Substitutions in a minibinder against de novo NTF2

The target was de novo NTF2, with the sequence: GSHMTQEEVRKIMEKLKKAFKQGNPEQIVSLLSPDVRVKVGNQEFSGSEEAEKMWRKLMKFVDRVEVRRVKVDENRVEIEVEFEVNGQRYSMEFHFEVENGKVRRVEIRISPTMKKLMKQILNYG

The starting binder had the sequence: MSELERLEEAIRELMREVSRAFREAAKRGNEEAAVTLNIFLIQLRQLEDEVEEAEERGDHKGAEGLPRALRYIRSAFRRFLRALEEEEEEEEE

The two are predicted to dock like this:
Amino acid sequence: GSHMTQEEVRKIMEKLKKAFKQGNPEQIVSLLSPDVRVKVGNQEFSGSEEAEKMWRKLMKFVDRVEVRRVKVDENRVEIEVEFEVNGQRYSMEFHFEVENGKVRRVEIRISPTMKKLMKQILNYG
Amino acid sequence: MSELERLEEAIRELMREVSRAFREAAKRGNEEAAVTLNIFLIQLRQLEDEVEEAEERGDHKGAEGLPRALRYIRSAFRRFLRALEEEEEEEEE
Repeated sequence: GSHMTQEEVRKIMEKLKKAFKQGNPEQIVSLLSPDVRVKVGNQEFSGSEEAEKMWRKLMKFVDRVEVRRVKVDENRVEIEVEFEVNGQRYSMEFHFEVENGKVRRVEIRISPTMKKLMKQILNYG
Repeated sequence: MSELERLEEAIRELMREVSRAFREAAKRGNEEAAVTLNIFLIQLRQLEDEVEEAEERGDHKGAEGLPRALRYIRSAFRRFLRALEEEEEEEEE
């Protein structure tokens, strides 16, 4: 597979960071490869369409996002964020794997208490 | 006032009730209760969206189950609130 330079990975990291701060679903979706895989707890979403729907459901209930930490390790970007939902803060850690200028894998790590809330947000309907 | 307008008002009234309980739980540092109450708030916001969508489309047939959904949420919230109040009384002993 093609190798991304550290500069290229950091550019993606900066775009991801900006997208979280602005809470704009389109900014995140534009960075996803069509075959992206997203894991949240025990749930998986395959493809950019499913990932977009998941992201839009989540951001609908998020009042504020605070980026706490960003780390780049080779082709991996880790972003720790706090999401505010109805005045309550929840910590989440996003692990992005970047390939060919796009995000190919996302793992979202959440606390057990956040897991229940995430299920309500993502599985309603 | 229309049926859907009354439903929307009832949803918002319950949201205010849940919000008060949520703020109290958060103030007391009861994280588990705060999460549960936040879930009720999310459910009510989702229900409010369904009512607003039904109003926009004029789809009253698709909205027939919404009052029942509200009654279920209200009942579940009130049962939870009673259990929470009983738990807090036991802690004071």

All structures and binding outcomes were computed predictions rather than measurements.

I42N with D49Y yielded a binder predicted to grip the target far less firmly than the starting design did. On binder helix 2, Ile42 had rested against target Phe61, Val85, Leu117, Gln120 and Ile121, while Asp49 formed a salt bridge with target Lys60. The variant could not be placed reliably. A polar amide probably suited that largely hydrophobic patch poorly, although the lost charge may also have mattered.

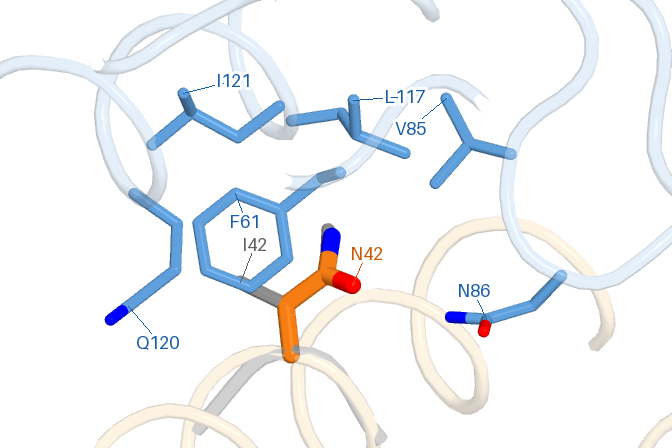
I42N overlaid on the earlier pose, with the old side chain gray, the new one orange and target residues, including Phe61, Leu117 and Ile121, blue. Each close-up shows one of several predicted models, with close polar atoms joined by dashes; a bond that most other predictions lack is treated as absent in the text.

The design carrying F22S and R45Q was classified as roughly neutral for predicted affinity. On binder helix 1, Ser22 replaced phenylalanine packing against target Asn86 and Gln88 with a hydrogen bond to Gln88. On helix 2, Gln45 lost arginine's hydrogen bonds to target Asn86 and the Lys60 backbone, but lay against Lys60, Phe61 and Tyr124. New bonds from binder Ser19 and Arg23 to Asn86 may have offset the losses.

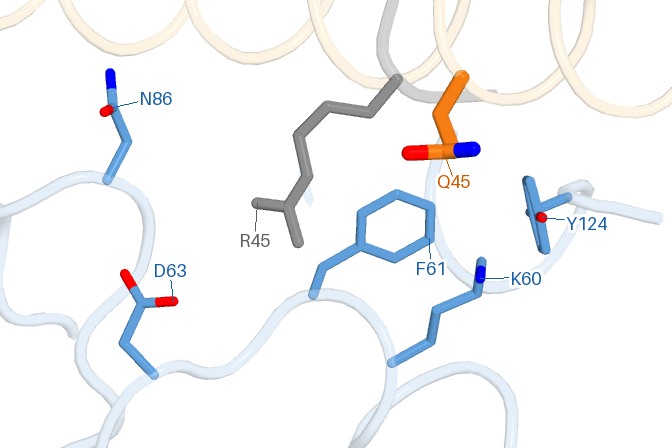
R45Q with target Lys60, Phe61, Asn86 and Tyr124.

Against the current lead, still the starting design, the V35M and D49A variant lost on predicted affinity. Met35 on binder helix 2 reached target Tyr90 and Leu117, whereas valine had only grazed Tyr90 and Thr113. Ala49, however, gave up the salt bridge to target Lys60, a plausible cost that the added packing did not repay.

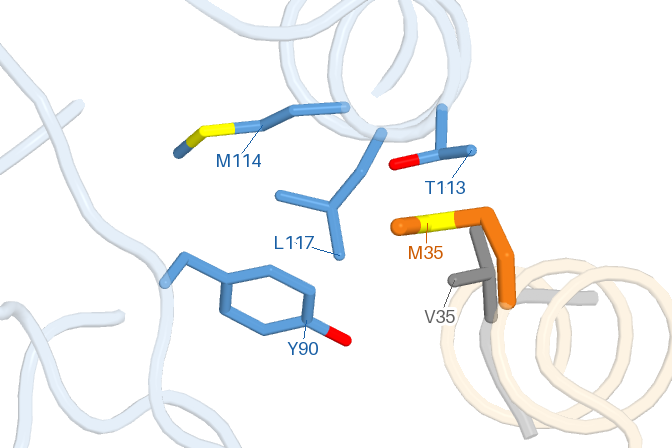
V35M with target Tyr90, Thr113 and Leu117.

For F22H with R45Y, the model expected binding to fall. Binder His22 only brushed target Asn86 and Gln88, where phenylalanine had packed. Tyr45 kept contact with target Phe61 and Asn86 and added Tyr124, but lost the bond to the Lys60 backbone. Binder Ile42 also left target Leu117, suggesting a disturbed hydrophobic fit.

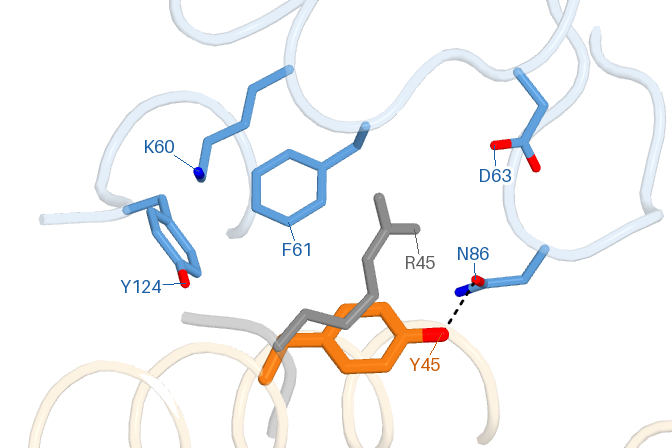
R45Y with target Lys60, Phe61, Asn86 and Tyr124.

Predicted binding dropped with Q43A and Q46H. Both binder glutamines had hydrogen-bonded to the side chain of target Gln120. Ala43 instead touched target Tyr124, while His46 retained the packing on Phe61 and Tyr124 and the bond to the Gln120 backbone, and also reached Gly125. Losing the bonds to the Gln120 amide was a likely cause.

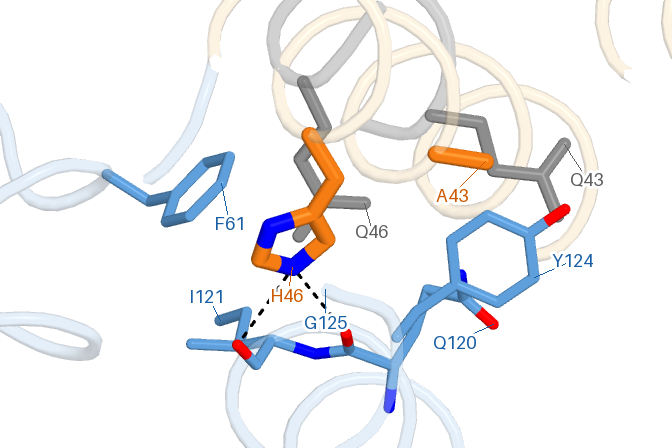
Q43A and Q46H with target Phe61, Gln120 and Tyr124.

In silico, I42L with D49N was expected to lower affinity. Binder Leu42 met the same target residues as isoleucine, but neutral Asn49 made only marginal contact with target Lys60 and Phe61. The missing charge or leucine's different branching could have been responsible, and a new salt bridge from binder Arg45 to target Asp63 did not compensate.

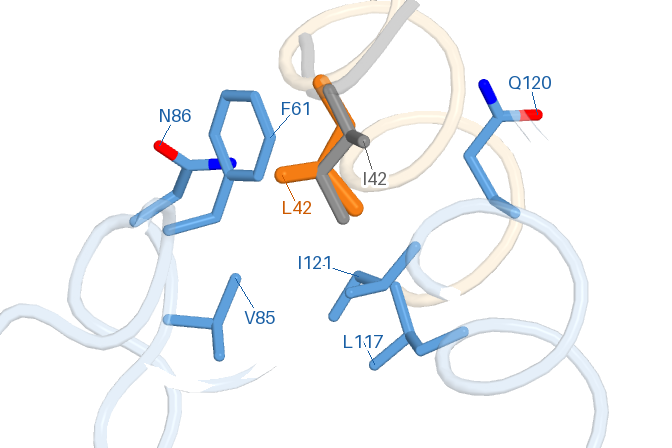
I42L with target Phe61, Val85, Leu117 and Ile121.

N38M with Q43T produced a binder predicted to hold the target far more loosely than the current lead. Asn38, on binder helix 2, had hydrogen-bonded to target Asn86, Tyr90 and the Val85 backbone, and Gln43 to target Gln120. No dependable binding mode emerged. Methionine cannot reproduce an amide's hydrogen bonding, and threonine may have been too short to reach Gln120.

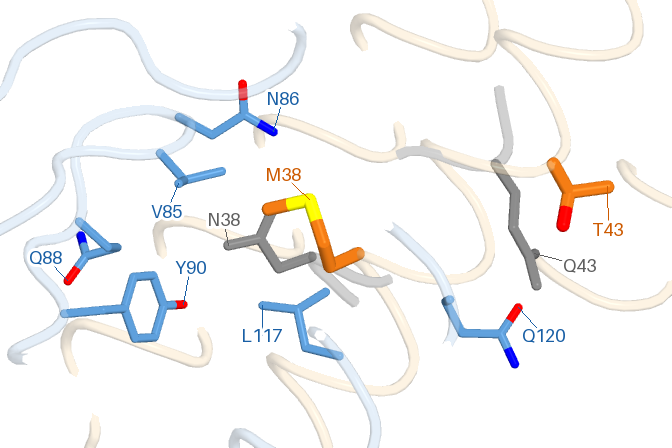
N38M and Q43T with target Val85, Asn86, Tyr90 and Gln120.

The I39V and I42V design was classified as affinity-enhancing in the prediction and became the current lead. Binder Val39 kept isoleucine's contacts with target Lys116, Leu117 and Gln120. Val42 stayed against target Phe61, Leu117, Gln120 and Ile121 but no longer reached Val85. Smaller branched side chains may have seated the helix better, though the contacts alone did not explain the gain.

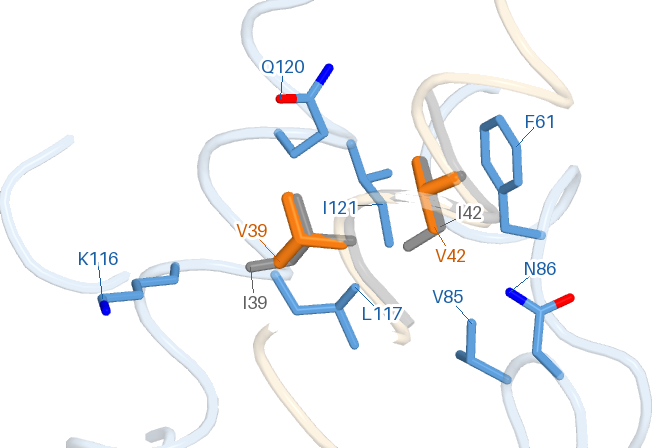
I39V and I42V with target Phe61, Lys116, Leu117, Gln120 and Ile121.

Against this new lead, the L41I and E50D variant about tied on predicted affinity and was not retained. Binder Asp50 preserved glutamate's hydrogen bond and packing with target Tyr124, so the shorter acid appeared sufficient. Ile41 had less contact with target Asn86 than leucine, and binder Arg45 lost its bond to the target Lys60 backbone, without evident net cost.

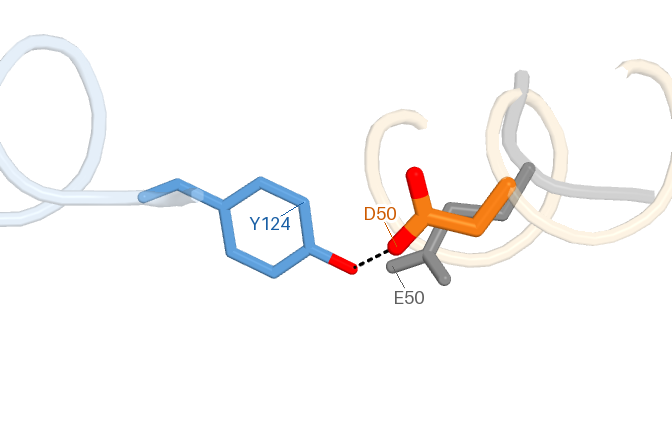
E50D with target Tyr124.

For N38Y with L41V, the model expected binding to fall sharply. It found no trustworthy arrangement of the complex. Tyrosine was probably too large for the site where binder Asn38 had bonded to target Val85, Asn86 and Tyr90, while shortening binder Leu41 may have removed its packing against Asn86.

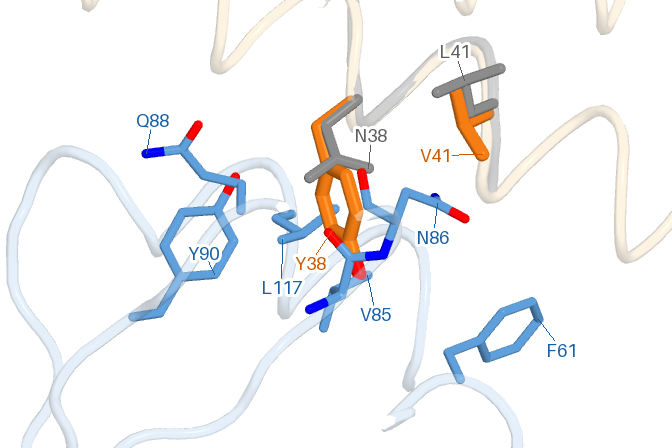
N38Y and L41V overlaid on the earlier pose, with target Val85, Asn86 and Tyr90.

Given N38Y and R45K, predicted binding dropped steeply. The binder's position was again uncertain, so it was unknown whether lysine kept arginine's contacts with target Lys60, Phe61 and Asn86. The recurrence of a large loss with N38Y pointed toward the missing Asn38 hydrogen bonds.

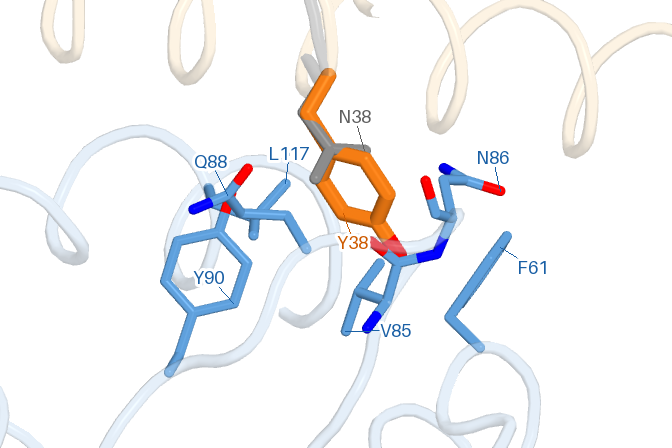
N38Y overlaid on the earlier pose, with target Val85, Asn86, Tyr90 and Leu117.

In silico, T36I with L41N was expected to lower affinity greatly. On binder helix 2, Thr36 had only skimmed target Lys116, whereas Leu41 had packed against target Asn86. Replacing leucine's nonpolar surface with a small amide may have been costly, but there was no reliable complex to confirm this.

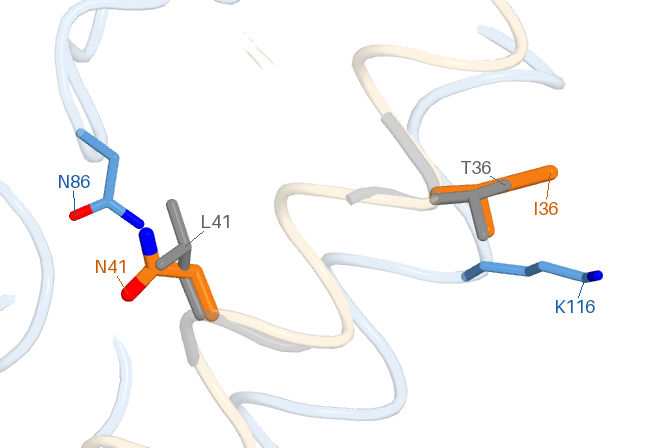
T36I and L41N with target Lys116 and Asn86.

F22L with V35A yielded a binder predicted to grip the target more firmly than the current lead, and both substitutions were carried forward. Binder Leu22 packed against target Gln88 as phenylalanine had. Ala35 settled against target Thr113, which valine had scarcely reached, perhaps because a smaller side chain allowed a closer approach. Neither substitution was tested alone.

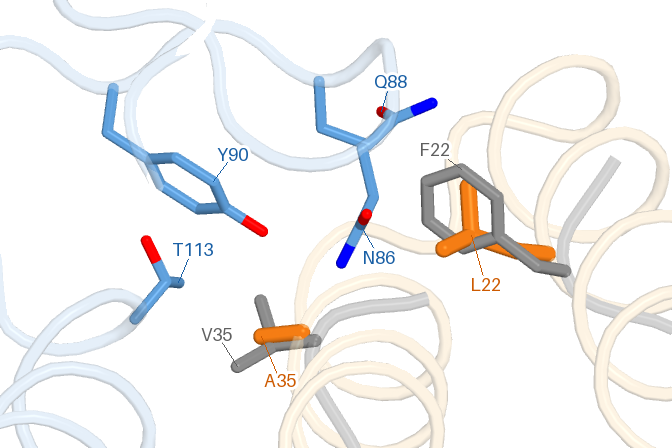
F22L and V35A with target Asn86, Gln88, Tyr90 and Thr113.

The prediction classed A26G with R45W as affinity-reducing. Binder Trp45 kept the packing on target Phe61 but lost arginine's hydrogen bond to Asn86. Gly26, like alanine, lay at the fringe of target Gln88. Either the lost bond or glycine's tendency to destabilize a helix could have accounted for the decline.

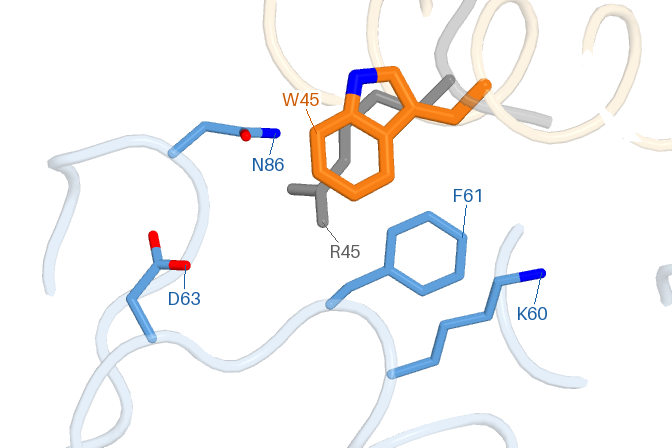
R45W with target Lys60, Phe61, Asp63 and Asn86.

Against the current lead, the N38F and Q46N variant lost heavily on predicted affinity. The binder adopted a different pose. Its Phe38 lay against target Gln120 and Tyr124, away from asparagine's polar partners, and its Asn46 met target Lys116 instead of Phe61, Gln120 and Tyr124. The original amides had probably helped fix the alignment of helix 2.

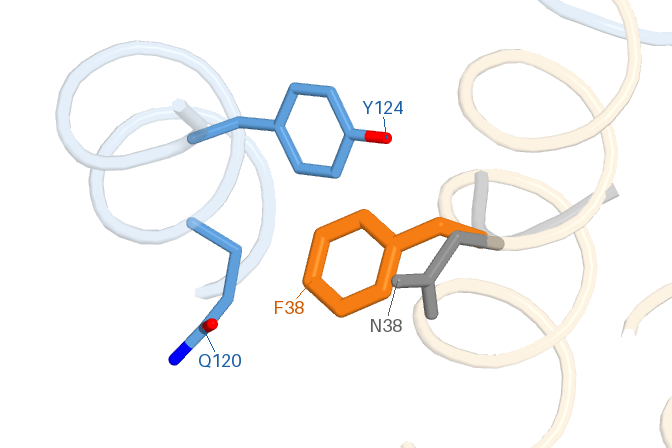
N38F with target Gln120 and Tyr124, the old binder overlaid on the new pose.

For A35Q with D49E, the model expected binding to weaken. Binder Gln35 kept alanine's packing on target Thr113 and added hydrogen bonds to the backbone of Thr113 and Lys116. Glu49 retained the salt bridge to target Lys60 and also packed against it. These added contacts did not explain the loss, although a preference for a small residue at binder position 35 would fit.

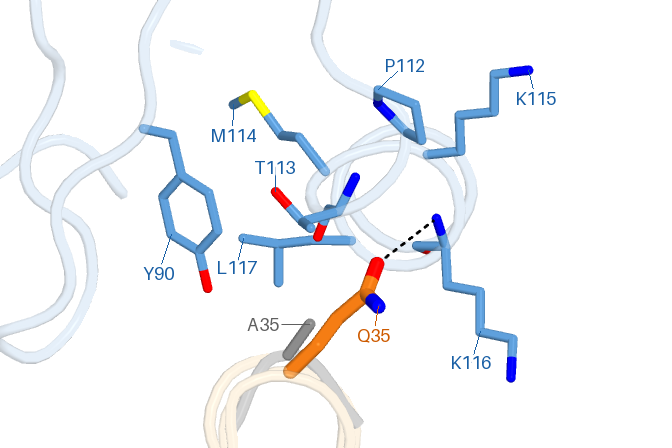
A35Q with target Tyr90, Thr113 and Lys116.

With L41H and R45N, computed binding dropped by a wide margin. Binder His41 kept leucine's packing on target Asn86 and added a hydrogen bond, while Asn45 touched target Phe61 but no longer bonded to Asn86. Asparagine's short reach or greater polarity at position 41 may have contributed, but the contact changes seemed modest for so large a loss.

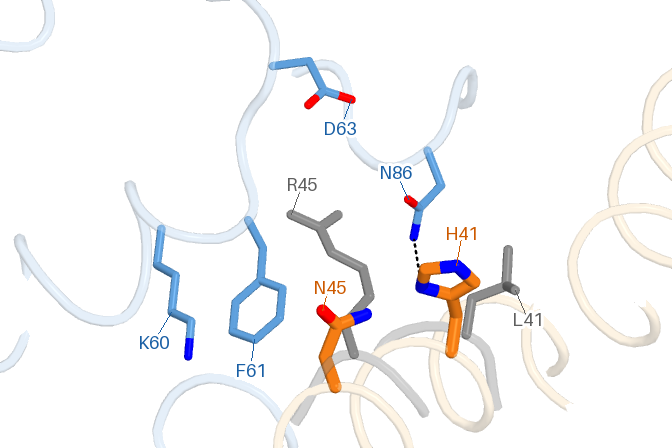
L41H and R45N with target Phe61 and Asn86.

In silico, R45K with E85A was expected to leave affinity essentially unchanged, and the current lead was kept. Binder Lys45, long and cationic like arginine, preserved the packing on target Phe61 and the bond to Asn86, although binder Val42 lost contact with target Ile121. Binder position 85, on helix 3, had no persistent contact with the target as either residue.

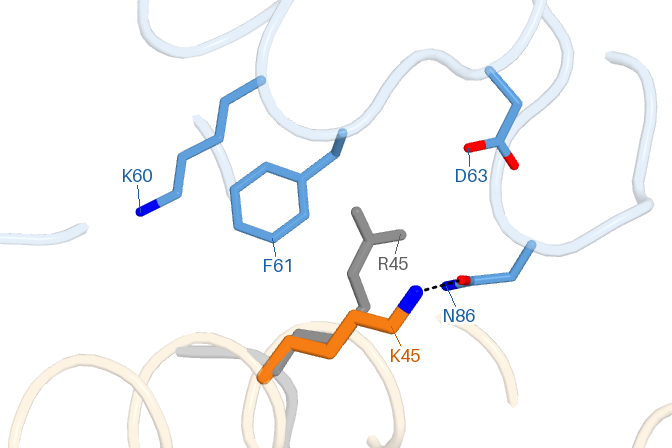
R45K with target Lys60, Phe61, Asp63 and Asn86.

A35F with N38W gave a binder predicted to grip far less firmly than the current lead. No credible pose was obtained. Binder Ala35 had fitted against target Thr113, and Asn38 among target Val85, Asn86, Tyr90 and Leu117. The large rings probably crowded these sites while removing asparagine's hydrogen bonds.

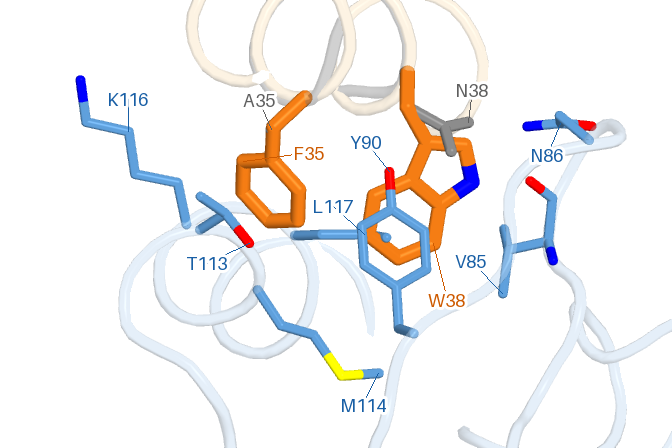
A35F and N38W overlaid on the earlier pose, with target Val85, Asn86, Tyr90 and Thr113.

The best design overall carried F22L, V35A, I39V and I42V. Its interface was modelled with confidence, and its predicted binding was far stronger than that of the starting design.

Its sequence was: MSELERLEEAIRELMREVSRALREAAKRGNEEAAATLNVFLVQLRQLEDEVEEAEERGDHKGAEGLPRALRYIRSAFRRFLRALEEEEEEEEE

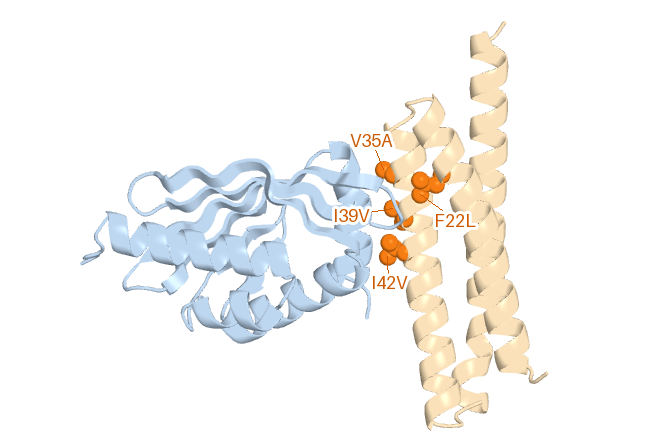
The whole final complex, with the target pale blue, the binder pale orange and side chains that differ from the start as orange spheres.

Taken together, the predictions favored an interface carried by binder helix 2, with compact nonpolar residues facing the target. Val39 and Val42 covered the patch around target Phe61, Leu117 and Ile121, Ala35 met target Thr113, and Leu22 from helix 1 rested on target Gln88. Leucine or isoleucine suited binder position 41. Because substitutions came in pairs, these single-position preferences remained inferences.

Around that patch, the predictions favored specific polar partners. Binder Asn38 bonded to target Val85, Asn86 and Tyr90, and every design replacing it fared far worse. Binder Gln43 and Gln46 supplied amides for target Gln120, Asp49 a negative charge for target Lys60, and either acid at position 50 a partner for target Tyr124. Binder position 45 accepted long, flexible polar side chains, namely arginine, lysine or glutamine. The predictions disfavored designs with methionine or aromatics at binder position 38, larger residues at 35, polar residues at 41 or 42, aromatics or asparagine at 45, or replacements for Gln43, Gln46 or Asp49, even when such designs gained contacts.